A nanobody against an OmpR family response regulator from Paracoccaceae

The surface covered by the starting nanobody was a largely helical patch on the target, a DNA-binding response regulator of the OmpR family from Paracoccaceae, possibly represented here by a single domain. Alanine, leucine and methionine side chains lay there alongside polar and aromatic groups, and a strand contributed an arginine. Every structure and outcome described here was predicted by computation, and none rests on a binding measurement.

Target sequence: MWGSRSISPRSRRGSGLMCAGATAAGATEVGLGALRVDLAGRRVYGPGGEVRLTAREWAVLALLVAARGRVQSRAMLEDALYSFDEEIAGNAVEVYVSRLRGKLGADVIETRRGLGYLVR

Starting nanobody sequence: QVQLVESGGGLVQPGGSLRLSCAASRSISSVVEYGWYRQAPGKERESVASHIYDVIINYADSVKGRFTISRDNAKNTVYLQMNSLKPEDTAVYYCTTREPGRRSGSWGQGTQVTVSS

This is the structural model for those sequences.
């Protein structure tokens, strides 16, 4: 990942799981329509219970939720995805947004054409 | 280009604590990712802890609950608080940061941590 893609320690193992250790407050759960997003636990719950996300799907969602109400550019989201993949397709952000919509609801993420994405 | 200098390593007994610091030569407030790696003799370098945009925090399973990564943007410094140290934590610890638009990060020269009874 950083430095040398060939050694990709982050893609290998030992990291990327994630423990919370997040904020001391533990008030990391965010309501998003019918969803509850637990940033510390890396979990999201819909009306039918927990919705499982891949690490990359989680990364995109978490960044949007943390910036709720503000547009996050494609480039910013793409930069975060480089932490998970040694190579990403030019449309990778769009792919993960589409997967999130499929898992969480078509209206959960708003596209602002030419600017990026946001959640409310 | 940013230069990173680690400090705070040393010899400590099992169960002890250390806090590593990583001083950056310029502002780190805009980095996409900052983190810590370690490499023990004869082993591959492994990620210990990382932050992506201060939103996504990753820890190696072997350090969860014992290590905490953080930063102080005013001091341009990244930290790794290491508690309940074990002999298996003995390694050279490296600080890294990655700028927007880059696939590769900058690395420090490392600081030795030795946990020995």
């Amino acid at each position: 990942m950083w430095g040398s893609r060939s050694i990709s320690p982050r893609s290998r193992r030992g990291s990327g799981l994630m423990c919370a250790g997040a904020t001391a407050a533990g008030a990391t759960e965010v309501g998003l329509g019918a969803l509850r997003v637990d940033l510390a636990g890396r979990r999201v719950y819909g009306p039918g219970g927990e919705v499982r996300l891949t690490a990359r799907e989680w990364a995109v969602l978490a960044l949007l939720v943390a910036a709720r109400g503000r547009v996050q550019s494609r480039a910013m989201l793409e930069d975060a995805l480089y932490s998970f993949d040694e190579e990403i397709a030019g449309n990778a952000v769009e792919v993960y947004v589409s997967r999130l919509r499929g898992k969480l609801g078509a209206d959960v993420i708003e596209t602002r054409r030419g600017l990026g994405y946001l959640v409310r | 280009q940013v230069q990173l200098v680690e400090s705070g390593g040393g010899l400590v007994q099992p169960g002890g604590s250390l806090r590593l610091s990583c001083a950056a030569s310029r502002s780190i407030s805009s980095v996409v990712e900052y983190g810590w790696y370690r490499q023990a003799p004869g082993k591959e370098r492994e990620s210990v802890a990382s932050h992506i945009y201060d939103v996504i925090i990753n820890y190696a399973d072997s350090v969860k609950g014992r290590f905490t990564i953080s930063r102080d943007n005013a001091k341009n410094t990244v930290y790794l608080q290491m508690n309940s140290l074990k002999p298996e934590d003995t390694a050279v610890y490296y600080c890294t940061t990655r700028e927007p638009g880059r696939r590769s990060g900058s690395w420090g020269q490392g600081t030795q941590v030795t946990v020995s009874s």

Residues are numbered sequentially along each chain, without an antibody numbering scheme. At the outset, the binder's CDR2 lay against the target's Ala59, Ala62, Leu63, Ala66, Met76, Ala80 and Phe84 and hydrogen-bonded to its Arg42. CDR1 and CDR3 met target Asp79, Tyr82 and Ser83. Each round edited the running best, initially this starting design, and was judged against it.

Round 1. With p.Glu33Gln + p.Arg98Lys, the modelled interface deteriorated sharply. The binder's Glu33 in CDR1 and Arg98 in CDR3 had both hydrogen-bonded to target Ser83, and Arg98 had also bonded to the backbone of target Asp79. The variant could not be placed reliably on the target. Glutamine removes a charge and lysine lacks arginine's spread of hydrogen-bond donors, so either could have disturbed this network. The starting design was retained.

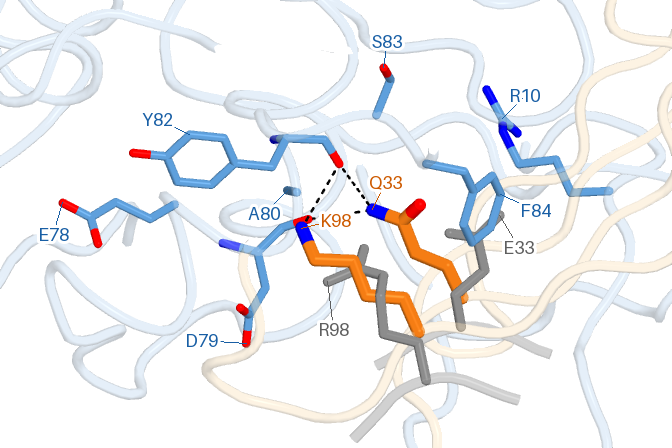
The p.Glu33Gln + p.Arg98Lys edits near target Asp79, Tyr82 and Ser83, with old side chains in gray, new ones in orange and target residues in blue. Throughout, dashed lines are the polar contacts of just the one model drawn; the text follows the consensus of the predictions, so the two can differ.

Round 2. The edits p.Val32Lys + p.Gly105Phe made the modelled interface deteriorate greatly. Binder Val32 in CDR1 had rested against target Asp79, while Gly105 in CDR3 had no consistent contact. Although lysine might seem a natural partner for aspartate, no dependable binding arrangement emerged. Losing the compact valine or the flexible glycine may have been responsible, and neither edit was kept.

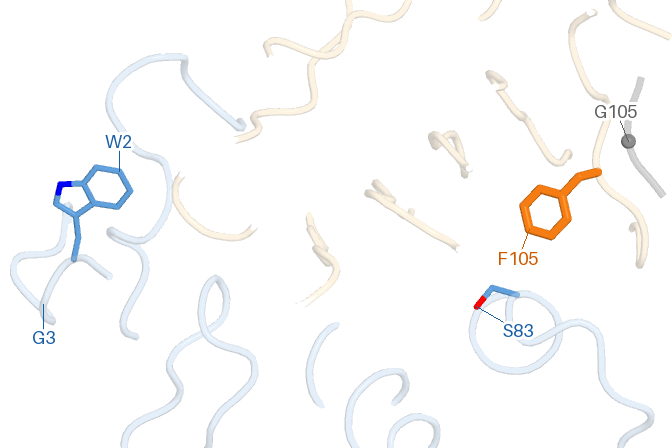
The p.Gly105Phe edit with target Trp2, Gly3 and Ser83.

Round 3. After p.Asn58Asp, the modelled interface improved. This CDR2 residue gave up its hydrogen bond to target Arg42, and the binder shifted, leaving Asp58 only grazing target Arg12, Arg13 and Gly16. A negative charge may have suited these arginine-rich surroundings, but such faint contacts did not explain the gain well. The variant became the running best.

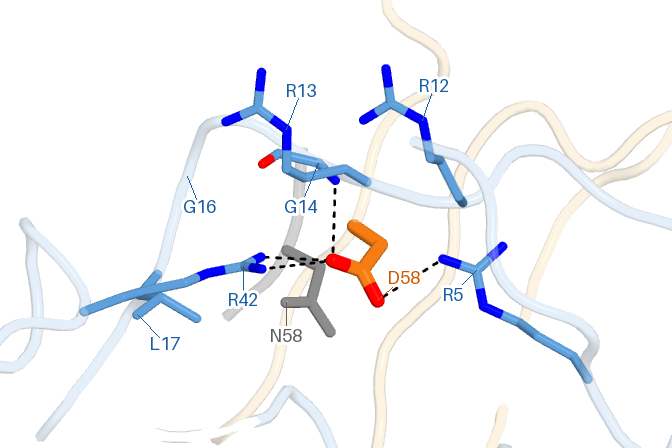
The p.Asn58Asp edit among target Arg12, Arg13, Gly16 and Arg42.

Round 4. The modelled interface of p.Pro100Phe + p.Ser104Ala deteriorated severely. In the binder's CDR3, Pro100 had just brushed target Asp79 and Ser104 had just brushed target Ile7. Contacts so light offered little explanation for the variant's uncertain placement. Proline may have shaped the loop that presented the binder's Arg98 and Arg103, although the two edits were not separated. Both were dropped.

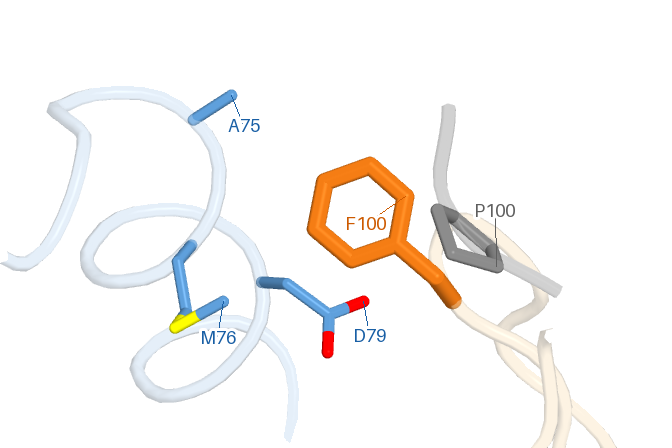
The p.Pro100Phe edit beside target Ala75, Met76 and Asp79.

Round 5. With p.Asp54Glu, the modelled interface deteriorated. Neither side chain at this CDR2 position made lasting contact with the target, yet the binder moved. Because the charge was unchanged, the extra methylene may have altered the turn between the binder's Tyr53 and Val55, both of which lay against the target. Asp54 was retained.

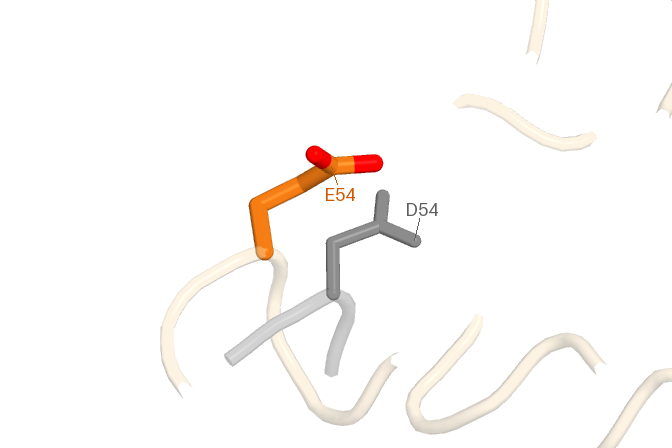
The p.Asp54Glu edit, with no target residue near enough to be drawn.

Round 6. The single edit p.Arg98Leu caused the modelled interface to deteriorate sharply. Binder Arg98 had been lying against target Tyr82 while hydrogen-bonding to target Ser83 and the Asp79 backbone. With leucine, the position of the binder became uncertain. A shorter, nonpolar side chain cannot make those bonds, which suggested that the site needed arginine's reach and polar tip. The edit was discarded.

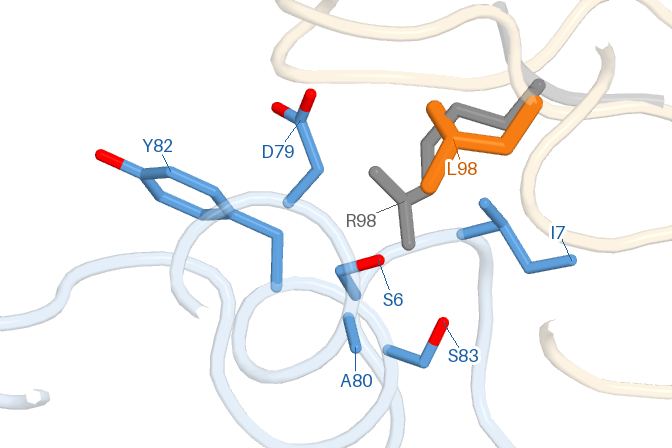
The p.Arg98Leu variant, overlaid on the earlier design's pose, with target Asp79, Tyr82 and Ser83.

Round 7. When p.Glu33Tyr + p.Arg98Gln was tried, the modelled interface deteriorated heavily. Both binder residues that had bonded to target Ser83 were replaced, and no convincing complex was predicted. Glutamine can donate hydrogen bonds but is shorter than arginine and uncharged, while tyrosine puts a bulky ring in place of a carboxylate. The result agreed with a need for Arg98 but said little about position 33 alone. The running best stood.

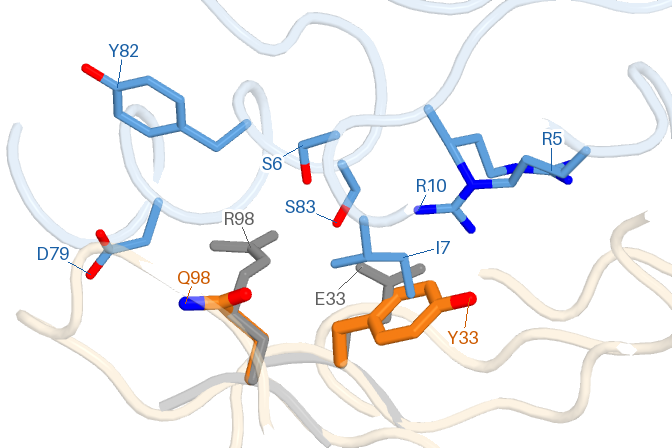
The p.Glu33Tyr + p.Arg98Gln variant, overlaid on the earlier design's pose, near target Arg10, Asp79, Tyr82 and Ser83.

Round 8. Following p.Asp58Glu, the modelled interface was essentially unchanged in quality. In a shifted pose, the longer binder side chain formed a salt bridge with target Arg42, replacing marginal contacts with target Arg12, Arg13 and Gly16. The bridge brought no net gain, perhaps because desolvating and ordering the charged groups offset their attraction. Asp58 stayed.

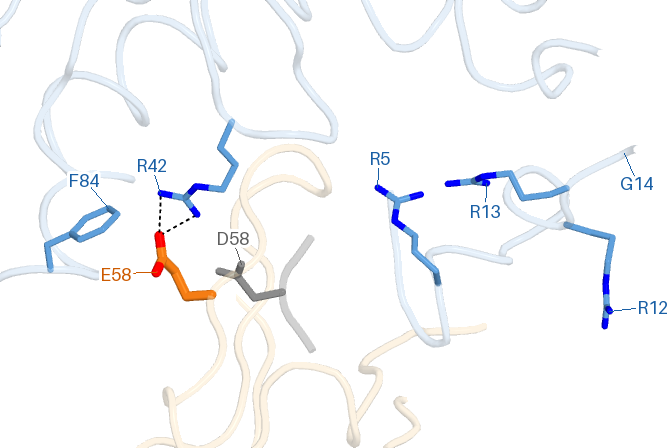
The p.Asp58Glu edit with target Arg12, Arg13 and Arg42.

Round 9. With p.Ile57Thr, the modelled interface deteriorated greatly. This CDR2 position kept its backbone hydrogen bond to target Arg42, although the binder moved. That bond therefore could not account for the difference. The smaller, more polar threonine may have supported the loop less well, and it was not adopted.

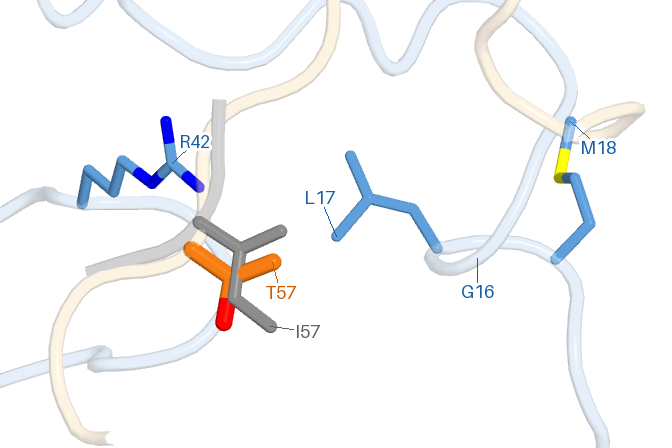
The p.Ile57Thr edit near target Leu17, Met18 and Arg42.

Round 10. The pair p.Ile57Pro + p.Ser104Lys improved the modelled interface. Binder Pro57 preserved the backbone bond to target Arg42, and in CDR3 a glancing contact with target Ile7 gave way to one between Lys104 and target Ser6. The pose shifted, and binder Tyr53 lost its packing against target Ala80. Proline may have held CDR2 in a useful shape, but neither edit could be credited alone. Both entered the running best.

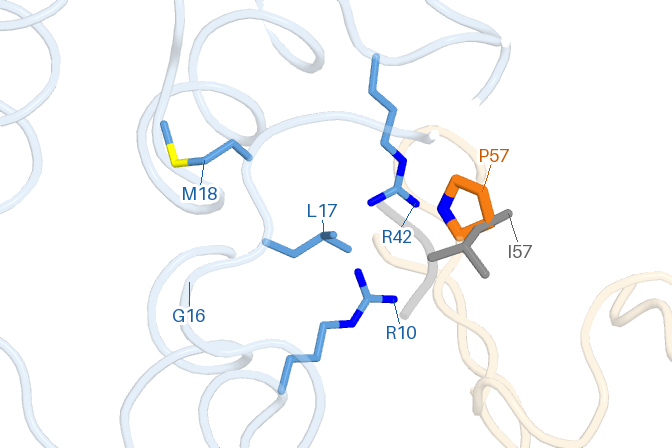
The p.Ile57Pro edit near target Arg10, Leu17, Met18 and Arg42.

Round 11. Under p.Ile56Tyr + p.Arg103Asn, the modelled interface deteriorated severely. Binder Ile56 in CDR2 had fitted against target Ala59 and Leu63, with its backbone bonded to target Arg10. Binder Arg103 in CDR3 had both lain against and hydrogen-bonded to target Tyr82. The variant had no well-defined placement, possibly because tyrosine crowded the aliphatic patch or asparagine fell short of the ring. Neither edit was carried forward.

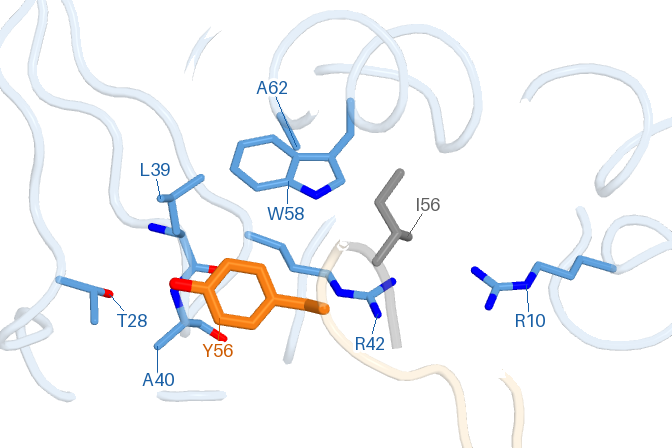
The p.Ile56Tyr variant, overlaid on the earlier design's pose, with target Arg10, Arg42, Trp58 and Ala62.

Round 12. Combining p.Ser50Glu + p.Thr97Met made the modelled interface deteriorate sharply. Binder Ser50 in CDR2 had hydrogen-bonded to target Arg10, whereas Thr97 in CDR3 had no regular partner on the target. Despite offering that arginine an opposite charge, the variant could not be positioned with confidence. Glutamate may have been too large, or methionine may have disturbed the base of CDR3. The pair was set aside.

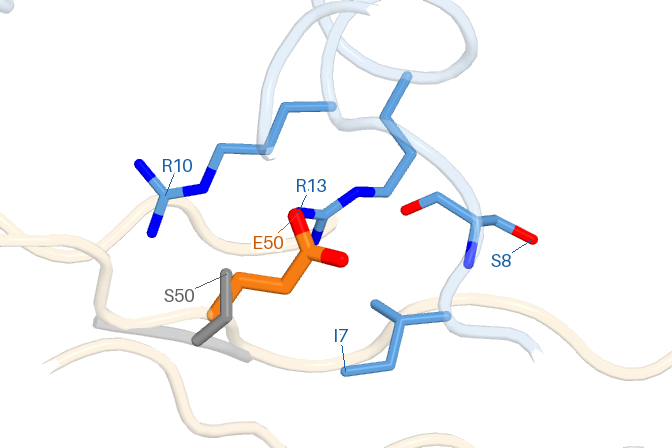
The p.Ser50Glu variant, overlaid on the earlier design's pose, near target Ile7, Ser8, Arg10 and Arg13.

Round 13. With p.His51Asp, the modelled interface improved. Both the old and the new CDR2 residue made only slight contact with target Arg10, so no new bond at this position explained the gain. Added negative charge near the arginine, or a subtle adjustment of the loop, was a plausible cause. Asp51 joined the running best.

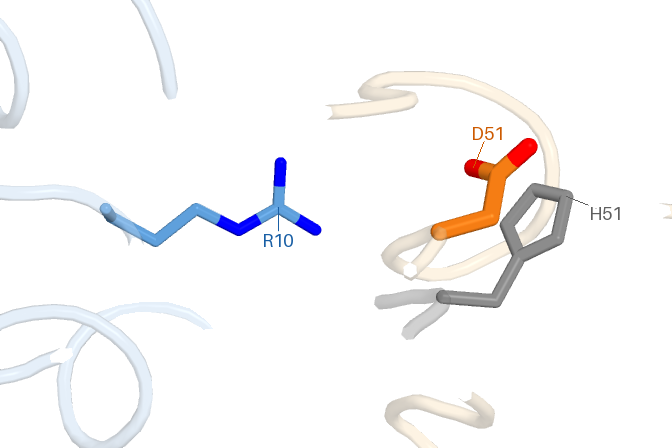
The p.His51Asp edit beside target Arg10.

Round 14. For p.Tyr34Leu + p.Tyr53Asp, the modelled interface deteriorated greatly. Binder Tyr53 in CDR2 had pressed against target Leu63 and Met76, while Tyr34 in CDR1 had made no persistent contact. No reliable complex was obtained. A small charged group is a poor match for that nonpolar surface, although a structural role for Tyr34 could not be excluded. Both tyrosines were kept.

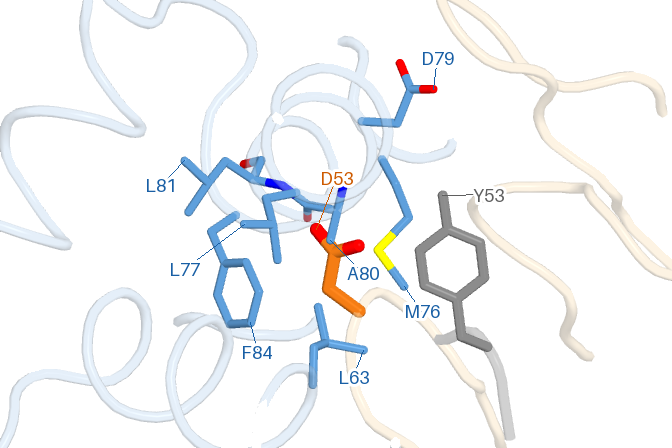
The p.Tyr53Asp variant, overlaid on the earlier design's pose, among target Leu63, Met76, Ala80 and Phe84.

Round 15. After p.Glu33Asp + p.Pro57Leu, the modelled interface deteriorated steeply. Binder Glu33 had by now formed a salt bridge with target Arg10 as well as its bond to target Ser83, and the shorter aspartate kept only the latter. Binder Leu57 retained the backbone bond to target Arg42, and in the shifted pose binder Tyr53 regained contact with target Ala80. The lost bridge, the lost proline constraint or both may have outweighed that packing. The edits were not retained.

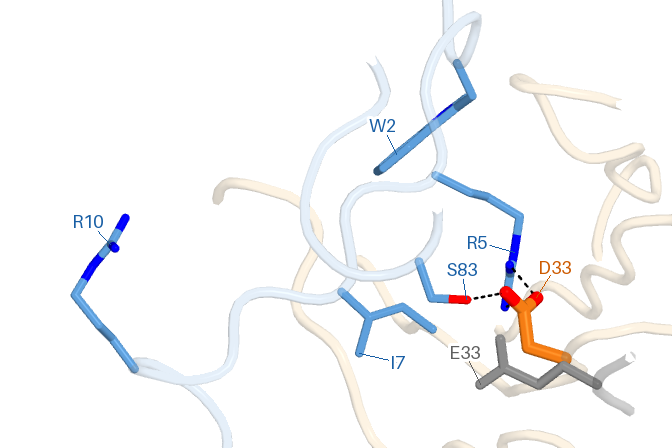
The p.Glu33Asp edit with target Arg10 and Ser83.

Round 16. The reversion p.Asp58Asn left the modelled interface about level. Binder Asp58 had come to rest against target Arg10, whereas asparagine, in a shifted pose, only skimmed target Arg42. The advantage of aspartate in round 3 thus seemed to depend on context, perhaps fading once the neighbouring binder positions 51 and 57 had changed. The running best kept Asp58.

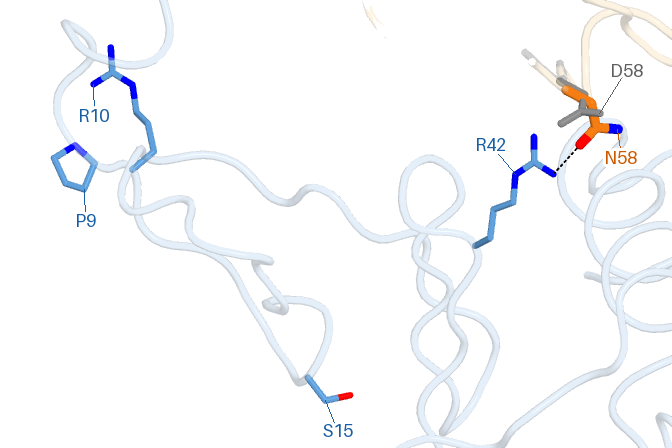
The p.Asp58Asn edit near target Pro9, Arg10, Ser15 and Arg42.

The best design overall was the one from round 13, carrying p.His51Asp + p.Ile57Pro + p.Asn58Asp + p.Ser104Lys. Its modelled interface was confidently predicted and had improved greatly over the start.

Final nanobody sequence: QVQLVESGGGLVQPGGSLRLSCAASRSISSVVEYGWYRQAPGKERESVASDIYDVIPDYADSVKGRFTISRDNAKNTVYLQMNSLKPEDTAVYYCTTREPGRRKGSWGQGTQVTVSS

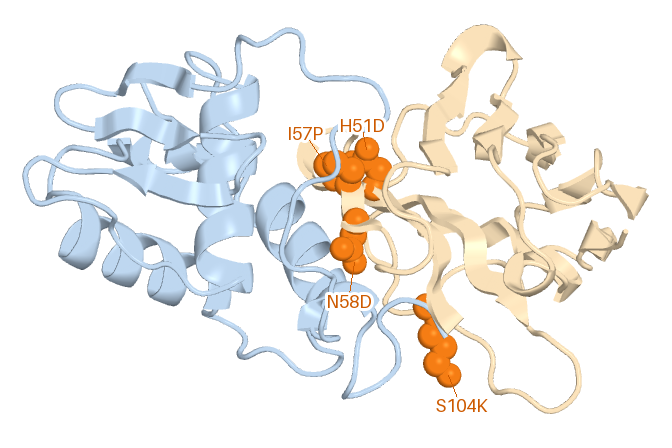
The whole final complex, with the target in pale blue, the binder in pale orange and the side chains that differ from the start as orange spheres.

Against this target, the predictions favored a nonpolar CDR2 face bordered by precisely placed polar groups. The binder's Ile52, Tyr53, Val55 and Ile56 supplied aliphatic and aromatic side chains to cover target Ala59, Ala62, Leu63, Ala66, Met76, Ala80 and Phe84. The clearest side-chain requirement was arginine at binder position 98, spanning target Asp79, Tyr82 and Ser83. Around it, binder Val32 and the Gly101 backbone met target Asp79, and binder Arg103 lay against target Tyr82.

Target Arg10 was best served in the models by a long acidic side chain at binder position 33, which also reached target Ser83, a small hydroxyl-bearing residue at 50 and a nearby aspartate at 51. Binder Pro57 engaged target Arg42 through its backbone and was favored together with Lys104, which finally rested on target Ser4. The framework residues Tyr37 and Ser47 covered target Pro9. Binder position 58 was comparatively tolerant, accepting glutamate or asparagine in place of aspartate.

The predictions argued against leucine at binder position 98, threonine at 57 and glutamate at 54, each tested alone. With less certainty, because the edits were paired, they also disfavored replacing the binder's Glu33 or Pro100, introducing charge at 32, 50 or 53, enlarging 56 and shortening 103.